Student: The binder covers a largely helical surface of its target, a DUF3795 domain-containing protein from Candidatus Cloacimonas sp., where aromatic and aliphatic side chains lie among charged ones.

Target sequence: MKKLISACGIDCSKCEAYIATINDDNDLRQKVAVEWSKRYQHQMSHAEINCNACQSEGIKFSWCAKCPIRACATAKGYRTCAECSDLPCDTNKFLYEVAPEALANLKELM

The 80-residue starting minibinder: GHGSLYLSKEMMRKIFRLMRRALRRVEREGIEDKEERYQKLNKYVLHWLDKVEYKSEKERENARHFFLSMMFLYHIYNNQ

Predicted starting complex, target first:
């Protein structure tokens, strides 16, 4: 599957919410809703498991819709953090400490 | 305006410090099950965030949302 690089460099093509959305796979939505409800200690239903990926015009999963990294890039007129001269910054520095491939993905866009 | 659209730089740094502390704690506990590690990580940080003294309920809500957004990205990365 082709990579779908988000504003922060995470590959959206690997996200189960995205996969369930593009395949309209309600069985996967139900599985994800159960798993994520336990993982995040937050009750959610299969109807909430929708995401067209970070860079799309469509619906995004709730935490992606309000993602502080995407919000910052958008406010500055950038498609991704690769366009920002301050990369990495206080908003995204921790992500790259724990997910270095996300930064590598951004550097490939540069 | 804010260090992000939601929070000051100081609050973001605090949240990241708590996340690093939780990661170290989960690692020291030797938890082998990946899903249990995620649940414990979230539990520890949310517990600590509940004890922070906030300027407003809005700041509290923003801090929790920022944390959950970052953890969601971390999980997507580790699911690759």
């Amino acid at each position: 599957m082709k990579k779908l690089i988000s504003a922060c460099g995470i590959d959206c093509s690997k996200c189960e919410a995205y996969i369930a959305t593009i395949n309209d796979d309600n069985d996967l939505r139900q599985k994800v809703a159960v798993e994520w409800s336990k993982r995040y200690q937050h009750q959610m239903s299969h109807a909430e498991i929708n995401c067209n990926a970070c860079q799309s015009e469509g619906i995004k999963f709730s935490w992606c819709a309000k993602c502080p990294i995407r919000a910052c890039a958008t406010a500055k007129g950038y498609r991704t953090c690769a366009e920002c001269s301050d990369l990495p910054c206080d908003t995204n520095k921790f992500l790259y400490e724990v997910a270095p491939e996300a930064l590598a993905n951004l550097k490939e866009l540069m | 305006g804010h260090g992000s659209l939601y929070l000051s730089k100081e609050m973001m740094r605090k949240i990241f410090r708590l996340m690093r502390r939780a990661l170290r704690r989960v690692e020291r506990e030797g938890i082998e099950d990946k899903e249990e590690r995620y649940q414990k990580l979230n539990k520890y940080v949310l517990h600590w965030l509940d004890k922070v003294e906030y300027k407003s309920e809005k700041e509290r809500e923003n801090a929790r949302h920022f944390f959950l957004s970052m953890m969601f990205l971390y999980h997507i990365y580790n699911n690759q």

How does it sit there?

Tutor: Its first helix lies by target Asp90 and Phe94, and its second by target Lys38 and Arg39. Its third runs past target Trp63 and Pro68 toward Ile10. All structures and binding effects here are computed, not measured, and may be mistaken.

Student: I'd welcome your opinion on whether Glu35→Leu pushes the binder's affinity up or down.

Tutor: Down, in the prediction. This glutamate in the second helix forms a salt bridge with target Arg39. Leucine rests against target Lys38 and Arg39 but cannot pair with a charge, which probably accounts for the loss.

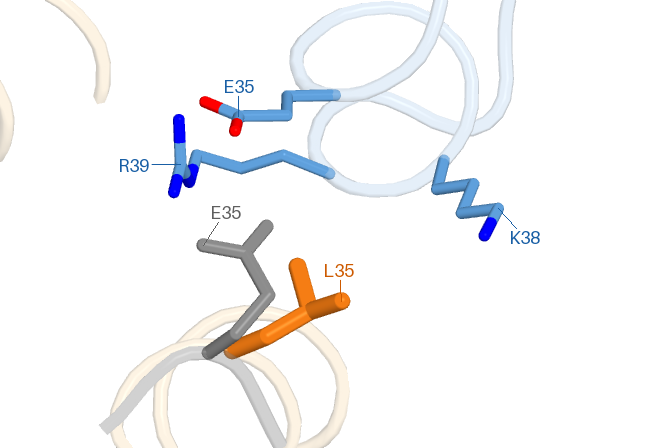
Binder edit Glu35→Leu beside target Lys38 and Arg39, with the old side chain gray, the new one orange and target residues blue. Only one of the repeated predictions is pictured each time, with dashes for its possible hydrogen bonds; the text goes by what most predictions agree on, which may be fewer bonds.

Student: Does Phe16→Gln/Gln80→His weaken the interaction?

Tutor: No, the predicted interaction is essentially unaffected. In the first helix, glutamine keeps phenylalanine's contact with target Phe94 and adds hydrogen bonds to the backbone of Asp90 and Phe94. At the binder's tail, histidine only grazes target Lys14, where glutamine rests. Neither edit is kept.

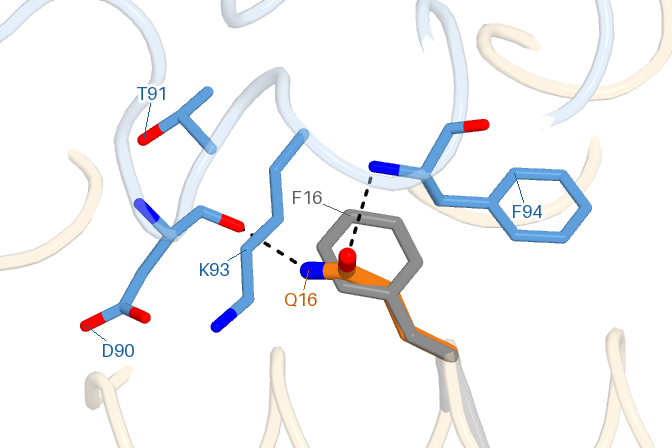
Binder edit Phe16→Gln near target Asp90 and Phe94.

Student: Does the Phe66→Tyr/Ser69→Gly variant retain less affinity than the working design?

Tutor: No, it is predicted to retain about the same. In the third helix, tyrosine stays against target Pro68 and adds a hydrogen bond to the Thr91 backbone. Glycine gives up serine's contact with target Pro68 and its bond to the Trp63 backbone. Gain and loss may cancel.

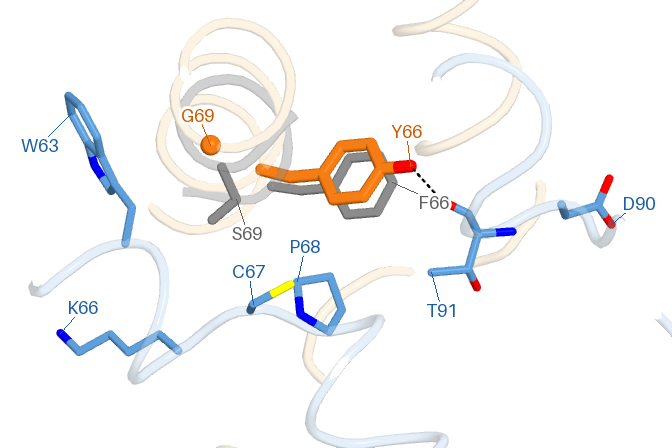
Binder edits Phe66→Tyr/Ser69→Gly near target Trp63, Pro68 and Thr91.

Student: Before I put Gln39→Val/Asn79→His on the order sheet, does it hurt binding?

Tutor: No, it's modelled as essentially neutral. Valine leans on target Lys38 as glutamine does. Near the binder's tail, asparagine merely brushes target Lys14 and Glu16, and histidine finds no lasting partner, so little is at stake.

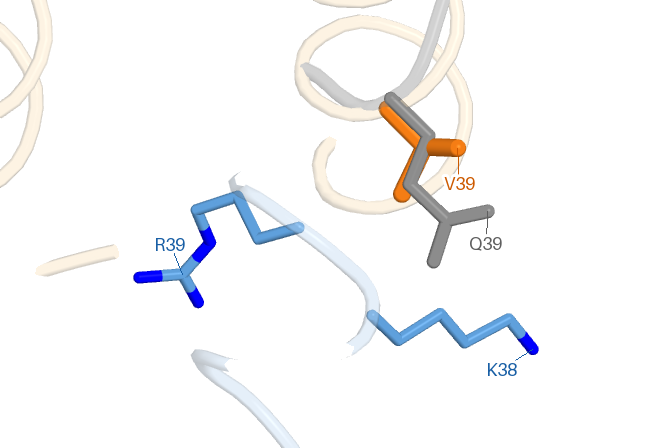
Binder edit Gln39→Val beside target Lys38 and Arg39.

Student: Say what Phe16→Ala does to the interaction.

Tutor: It tightens the predicted interaction, and this becomes the working design. Alanine hardly reaches target Phe94, which the ring lies against. Elsewhere, binder Arg13 settles against target Asp90, and binder His75 moves its hydrogen bond from target Arg39 to Tyr40. Those shifts also occur in the neutral variant containing Phe16→Gln, so the contacts leave the gain unexplained.

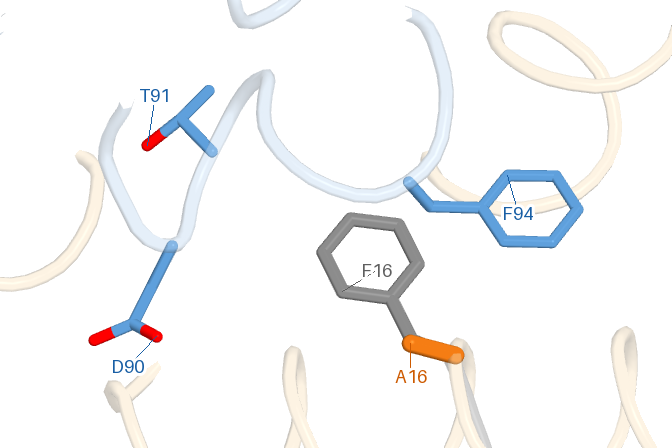
Binder edit Phe16→Ala near target Asp90, Thr91 and Phe94.

Student: Would Tyr38→Phe/Tyr77→Arg push affinity up or down?

Tutor: Down, by the prediction. Phenylalanine keeps the contact with target Arg39 and adds Tyr40. At the third helix's end, arginine hydrogen-bonds to the target's Val98 backbone and stays by Ala99, but drops tyrosine's contacts with Ile10, Pro100 and Glu101. Binder Asn42 also loses its bond to the target's Arg39 backbone. Neither edit can be singled out.

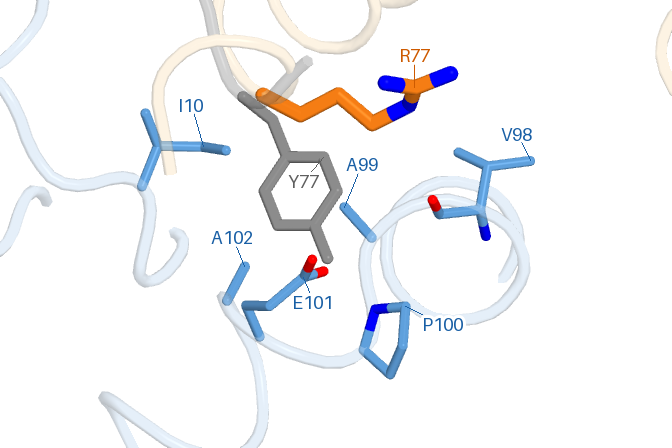
Binder edit Tyr77→Arg near target Ile10, Val98, Ala99 and Glu101.

Student: Does Met12→Gln/Arg13→Leu weaken the interaction?

Tutor: Yes, it is expected to. In the first helix, glutamine trades methionine's packing against target Asp90 and Thr91 for a hydrogen bond to Thr91. Leucine still touches target Asp90 but cannot form arginine's salt bridge. Either loss could be responsible.

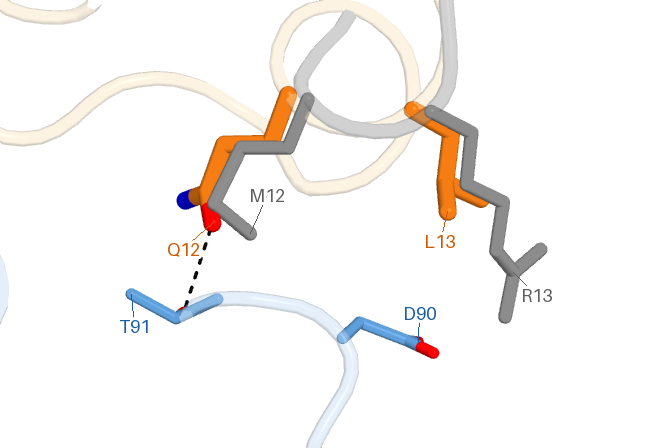
Binder edits Met12→Gln/Arg13→Leu beside target Asp90 and Thr91.

Student: Does the Met70→Tyr variant retain less affinity than the working design?

Tutor: Yes, it is predicted to retain less. This third-helix methionine sits against target Pro68 and Ile69. Tyrosine leaves Pro68, reaches target Phe94 and Leu95, and hydrogen-bonds to the backbone of Thr91 and Asn92. That looks like a gain, though the long, rigid side chain may fit awkwardly or bury its hydroxyl at a cost.

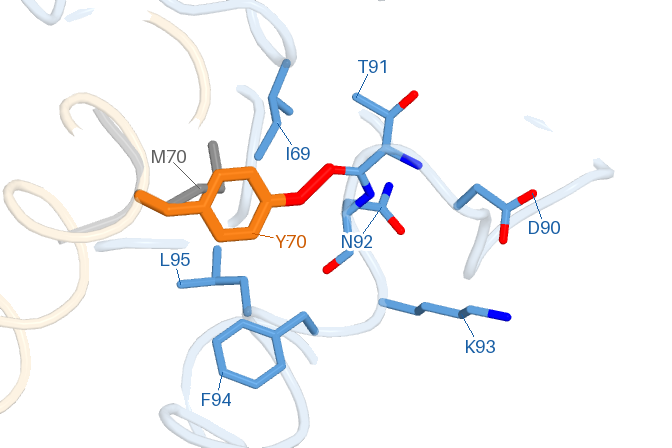
Binder edit Met70→Tyr among target Ile69, Thr91, Asn92, Phe94 and Leu95.

Student: If I order Phe66→Trp, does binding suffer?

Tutor: No, it's essentially neutral in the prediction. Tryptophan covers target Pro68 and Thr91 just as phenylalanine does, so there seems to be room for a larger ring but no reward for it.

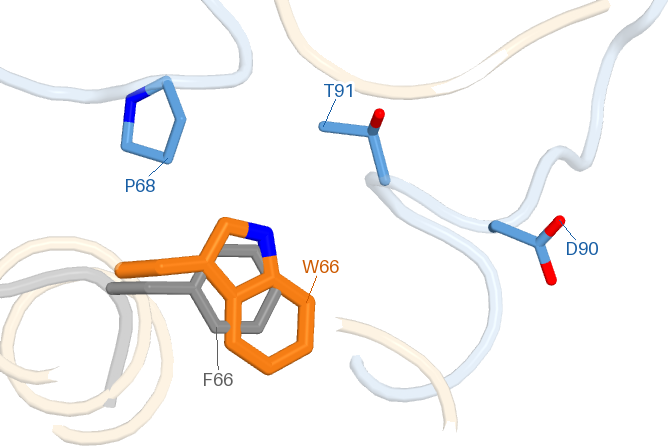
Binder edit Phe66→Trp beside target Pro68 and Thr91.

Student: Say what Lys43→Thr/Met70→Phe does to the interaction.

Tutor: Nothing notable; the predicted interaction holds. In the second helix, threonine hydrogen-bonds to target Gln41, where lysine packs. Phenylalanine keeps target Ile69 and exchanges Pro68 for Asn92 and Leu95. A ring can apparently fit here, which casts suspicion on tyrosine's hydroxyl, though the accompanying edit clouds the comparison.

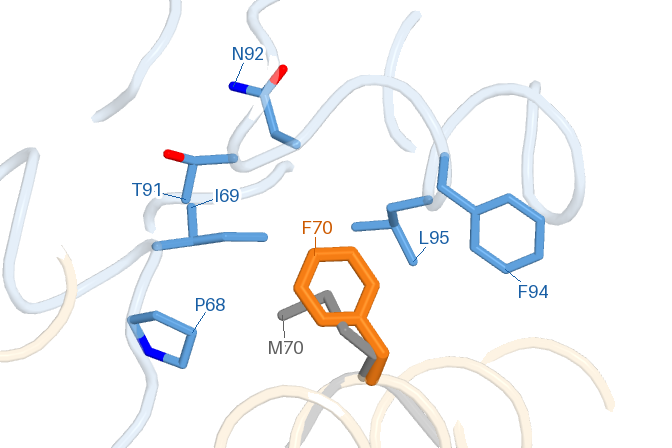
Binder edit Met70→Phe near target Ile69, Asn92 and Leu95.

Student: Which way does Phe72→Met/Tyr77→Val push affinity?

Tutor: Neither direction, the prediction suggests. Binder Phe72 nestles among target Trp36, Tyr40, Phe61, Trp63 and Cys64, and flexible, hydrophobic methionine reaches them all. Valine keeps tyrosine's contacts with target Ile10, Ala99 and Glu101, missing only Pro100. Neither site appears to demand a ring.

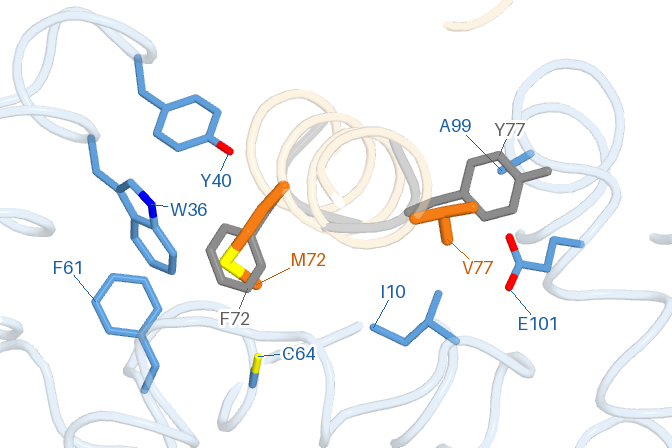
Binder edits Phe72→Met/Tyr77→Val near target Ile10, Trp36, Tyr40, Phe61 and Ala99.

Student: Does Leu73→Val weaken the interaction?

Tutor: Yes, it greatly weakens the predicted interaction. From the third helix, leucine reaches target Cys8, Ile10 and Leu95. The shorter valine keeps Ile10 and Leu95 but falls short of Cys8. It probably leaves a hydrophobic pocket underfilled, and its branching near the backbone also suits a helix less well.

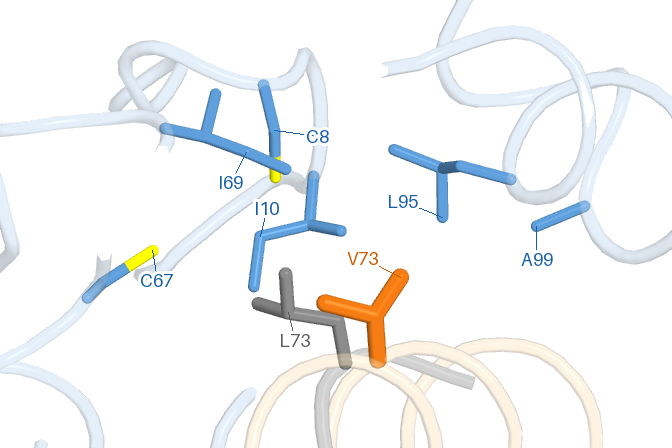
Binder edit Leu73→Val near target Cys8, Ile10 and Leu95.

Student: Does the His75→Asn/Tyr77→Lys variant retain less affinity than the working design?

Tutor: No, its computed affinity is about the same. In the third helix, asparagine preserves histidine's hydrogen bond to target Tyr40, without the packing against Arg39 and Tyr40. Lysine loses target Ile10 and Pro100, keeps Ala99 and Glu101, and bonds to the Val98 backbone. So positive charge at binder position 77 need not be harmful.

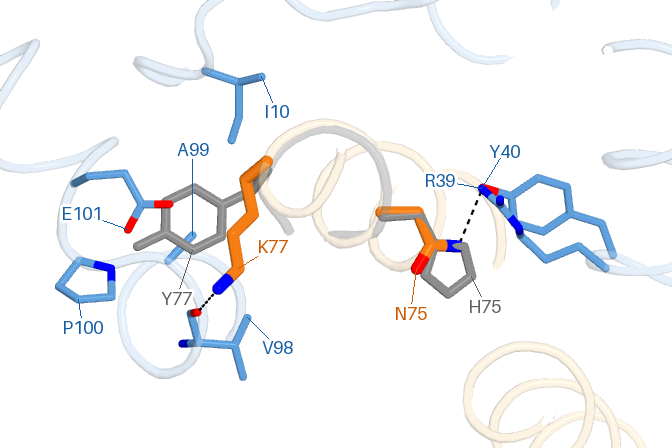
Binder edits His75→Asn/Tyr77→Lys near target Tyr40, Val98, Ala99 and Glu101.

Student: Before Tyr38→Arg/Gln39→Glu goes on the order sheet, does it hurt binding?

Tutor: No, it is predicted to help, and both edits join the working design. Arginine lies against target Arg39 as tyrosine does, despite their like charges. Glutamate keeps glutamine's contact with target Lys38. Its negative charge may suit this positive patch, but no salt bridge appears, and the edits' shares cannot be separated.

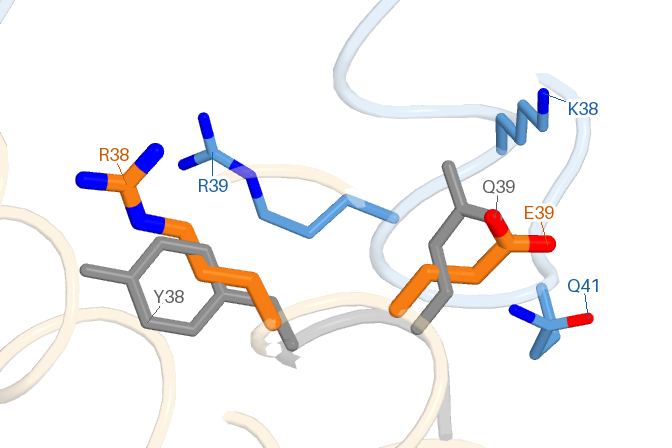
Binder edits Tyr38→Arg/Gln39→Glu beside target Lys38 and Arg39.

Student: Say what Ser69→Val/His75→Asn does to the interaction.

Tutor: It tightens the modelled interaction, and both edits are carried forward. Valine gives up serine's hydrogen bond to the target's Trp63 backbone and packs against both Trp63 and Pro68, plausibly a better match for those nonpolar rings. Asparagine hydrogen-bonds to target Tyr40, where histidine in the working design only packs against Arg39 and Tyr40. The credit belongs to the pair.

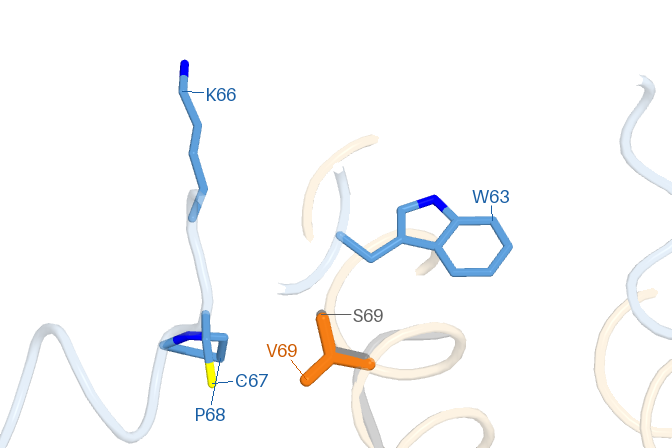
Binder edit Ser69→Val beside target Trp63 and Pro68.

Student: What's your opinion of Leu46→Tyr/Leu73→Phe: affinity up or down?

Tutor: Far down, in the prediction. In the second helix, Leu46 only skims target Tyr40 and Gln41, whereas tyrosine bonds to the Tyr40 backbone and rests on Gln41. Binder Asn42 loses its bond to that glutamine. Phenylalanine keeps Leu73's partners and also meets target Cys64 and Cys67. It may overfill the pocket, though the tyrosine could share the blame.

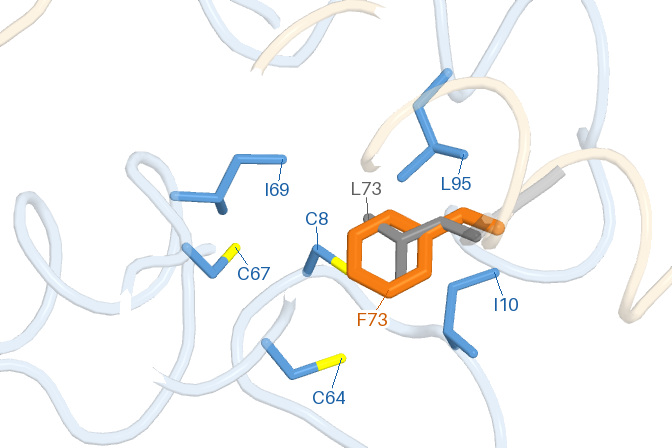
Binder edit Leu73→Phe among target Cys8, Ile10, Cys64, Cys67 and Leu95.

Student: Does Arg38→Glu weaken the interaction?

Tutor: Yes, the predicted interaction weakens, even though a salt bridge replaces the like-charge pairing with target Arg39. Binder Glu39 loses contact with that arginine, and binder Asn42 trades its hydrogen bonds to target Tyr40 and Gln41 for one to the Arg39 backbone. That rearrangement, or crowding of negative charge beside binder Glu35 and Glu39, may outweigh the bridge.

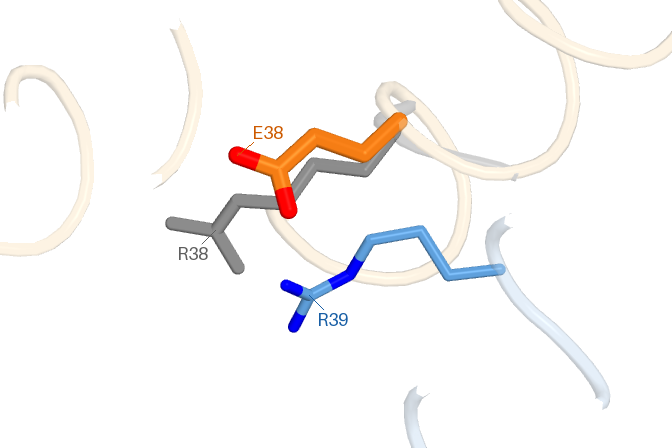
Binder edit Arg38→Glu beside target Arg39.

Student: Does the Met70→His variant retain less affinity than the working design?

Tutor: No, it is expected to retain about the same. Histidine leaves methionine's partner, target Ile69, to touch Phe94 and bond to the Thr91 backbone. Tyrosine also bonds there, so its trouble may lie in its length more than its polarity.

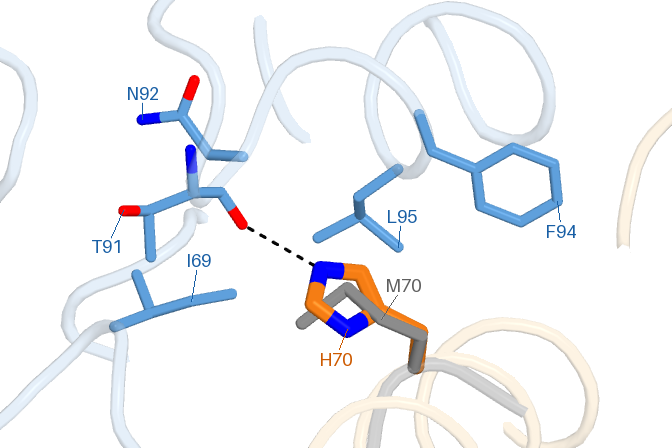
Binder edit Met70→His near target Ile69, Thr91 and Phe94.

Student: Would ordering Gly3→His cost any binding?

Tutor: No, it's predicted to be essentially neutral. In the binder's opening loop, glycine has no consistent partner and histidine scarcely reaches target Cys72, so the position seems peripheral.

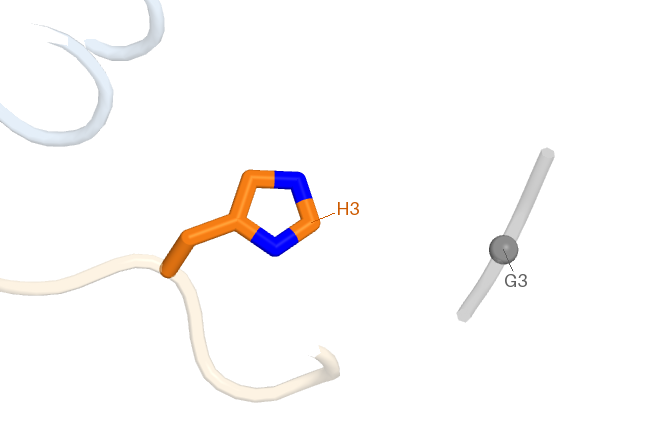
Binder edit Gly3→His, with the old binder laid onto the new pose and no target residue close enough to draw.

Student: Which design comes out best overall?

Tutor: The one carrying Phe16→Ala/Tyr38→Arg/Gln39→Glu/Ser69→Val/His75→Asn. It is predicted to bind far better than the starting design, and its modelled interface is confident.

Its sequence: GHGSLYLSKEMMRKIARLMRRALRRVEREGIEDKEERREKLNKYVLHWLDKVEYKSEKERENARHFFLVMMFLYNIYNNQ

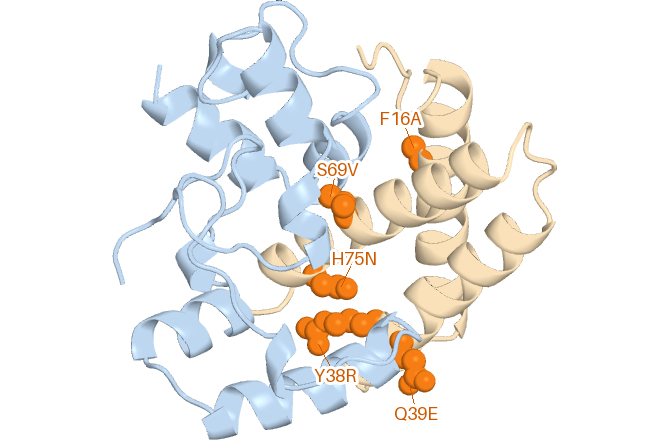
The whole final complex, with the target pale blue, the binder pale orange and side chains that differ from the start as orange spheres.

Student: So what does this target want from a binder?

Tutor: The predictions favor a closely fitted hydrophobic face on the third helix. Leucine at binder position 73 fills the pocket of target Cys8, Ile10 and Leu95. Phenylalanine or methionine at 72 suits the aromatic cluster around target Trp36 and Trp63, and a ring at 66 covers target Pro68. Val69 and Asn75 are favored together, one for packing and one for a hydrogen bond to target Tyr40.

On the first helix, they favor alanine at 16 and keeping Met12 and Arg13 by target Asp90. On the second, they favor Glu35 and the Arg38/Glu39 pair facing the target's Lys38 and Arg39. Binder positions 3, 79 and 80 seem tolerant.

They argue against shortening binder Leu73, probably against enlarging it, and against tyrosine at 70, glutamate at 38 or removing the charge at 35. On this surface, an extra hydrogen bond or salt bridge does not by itself promise better predicted binding.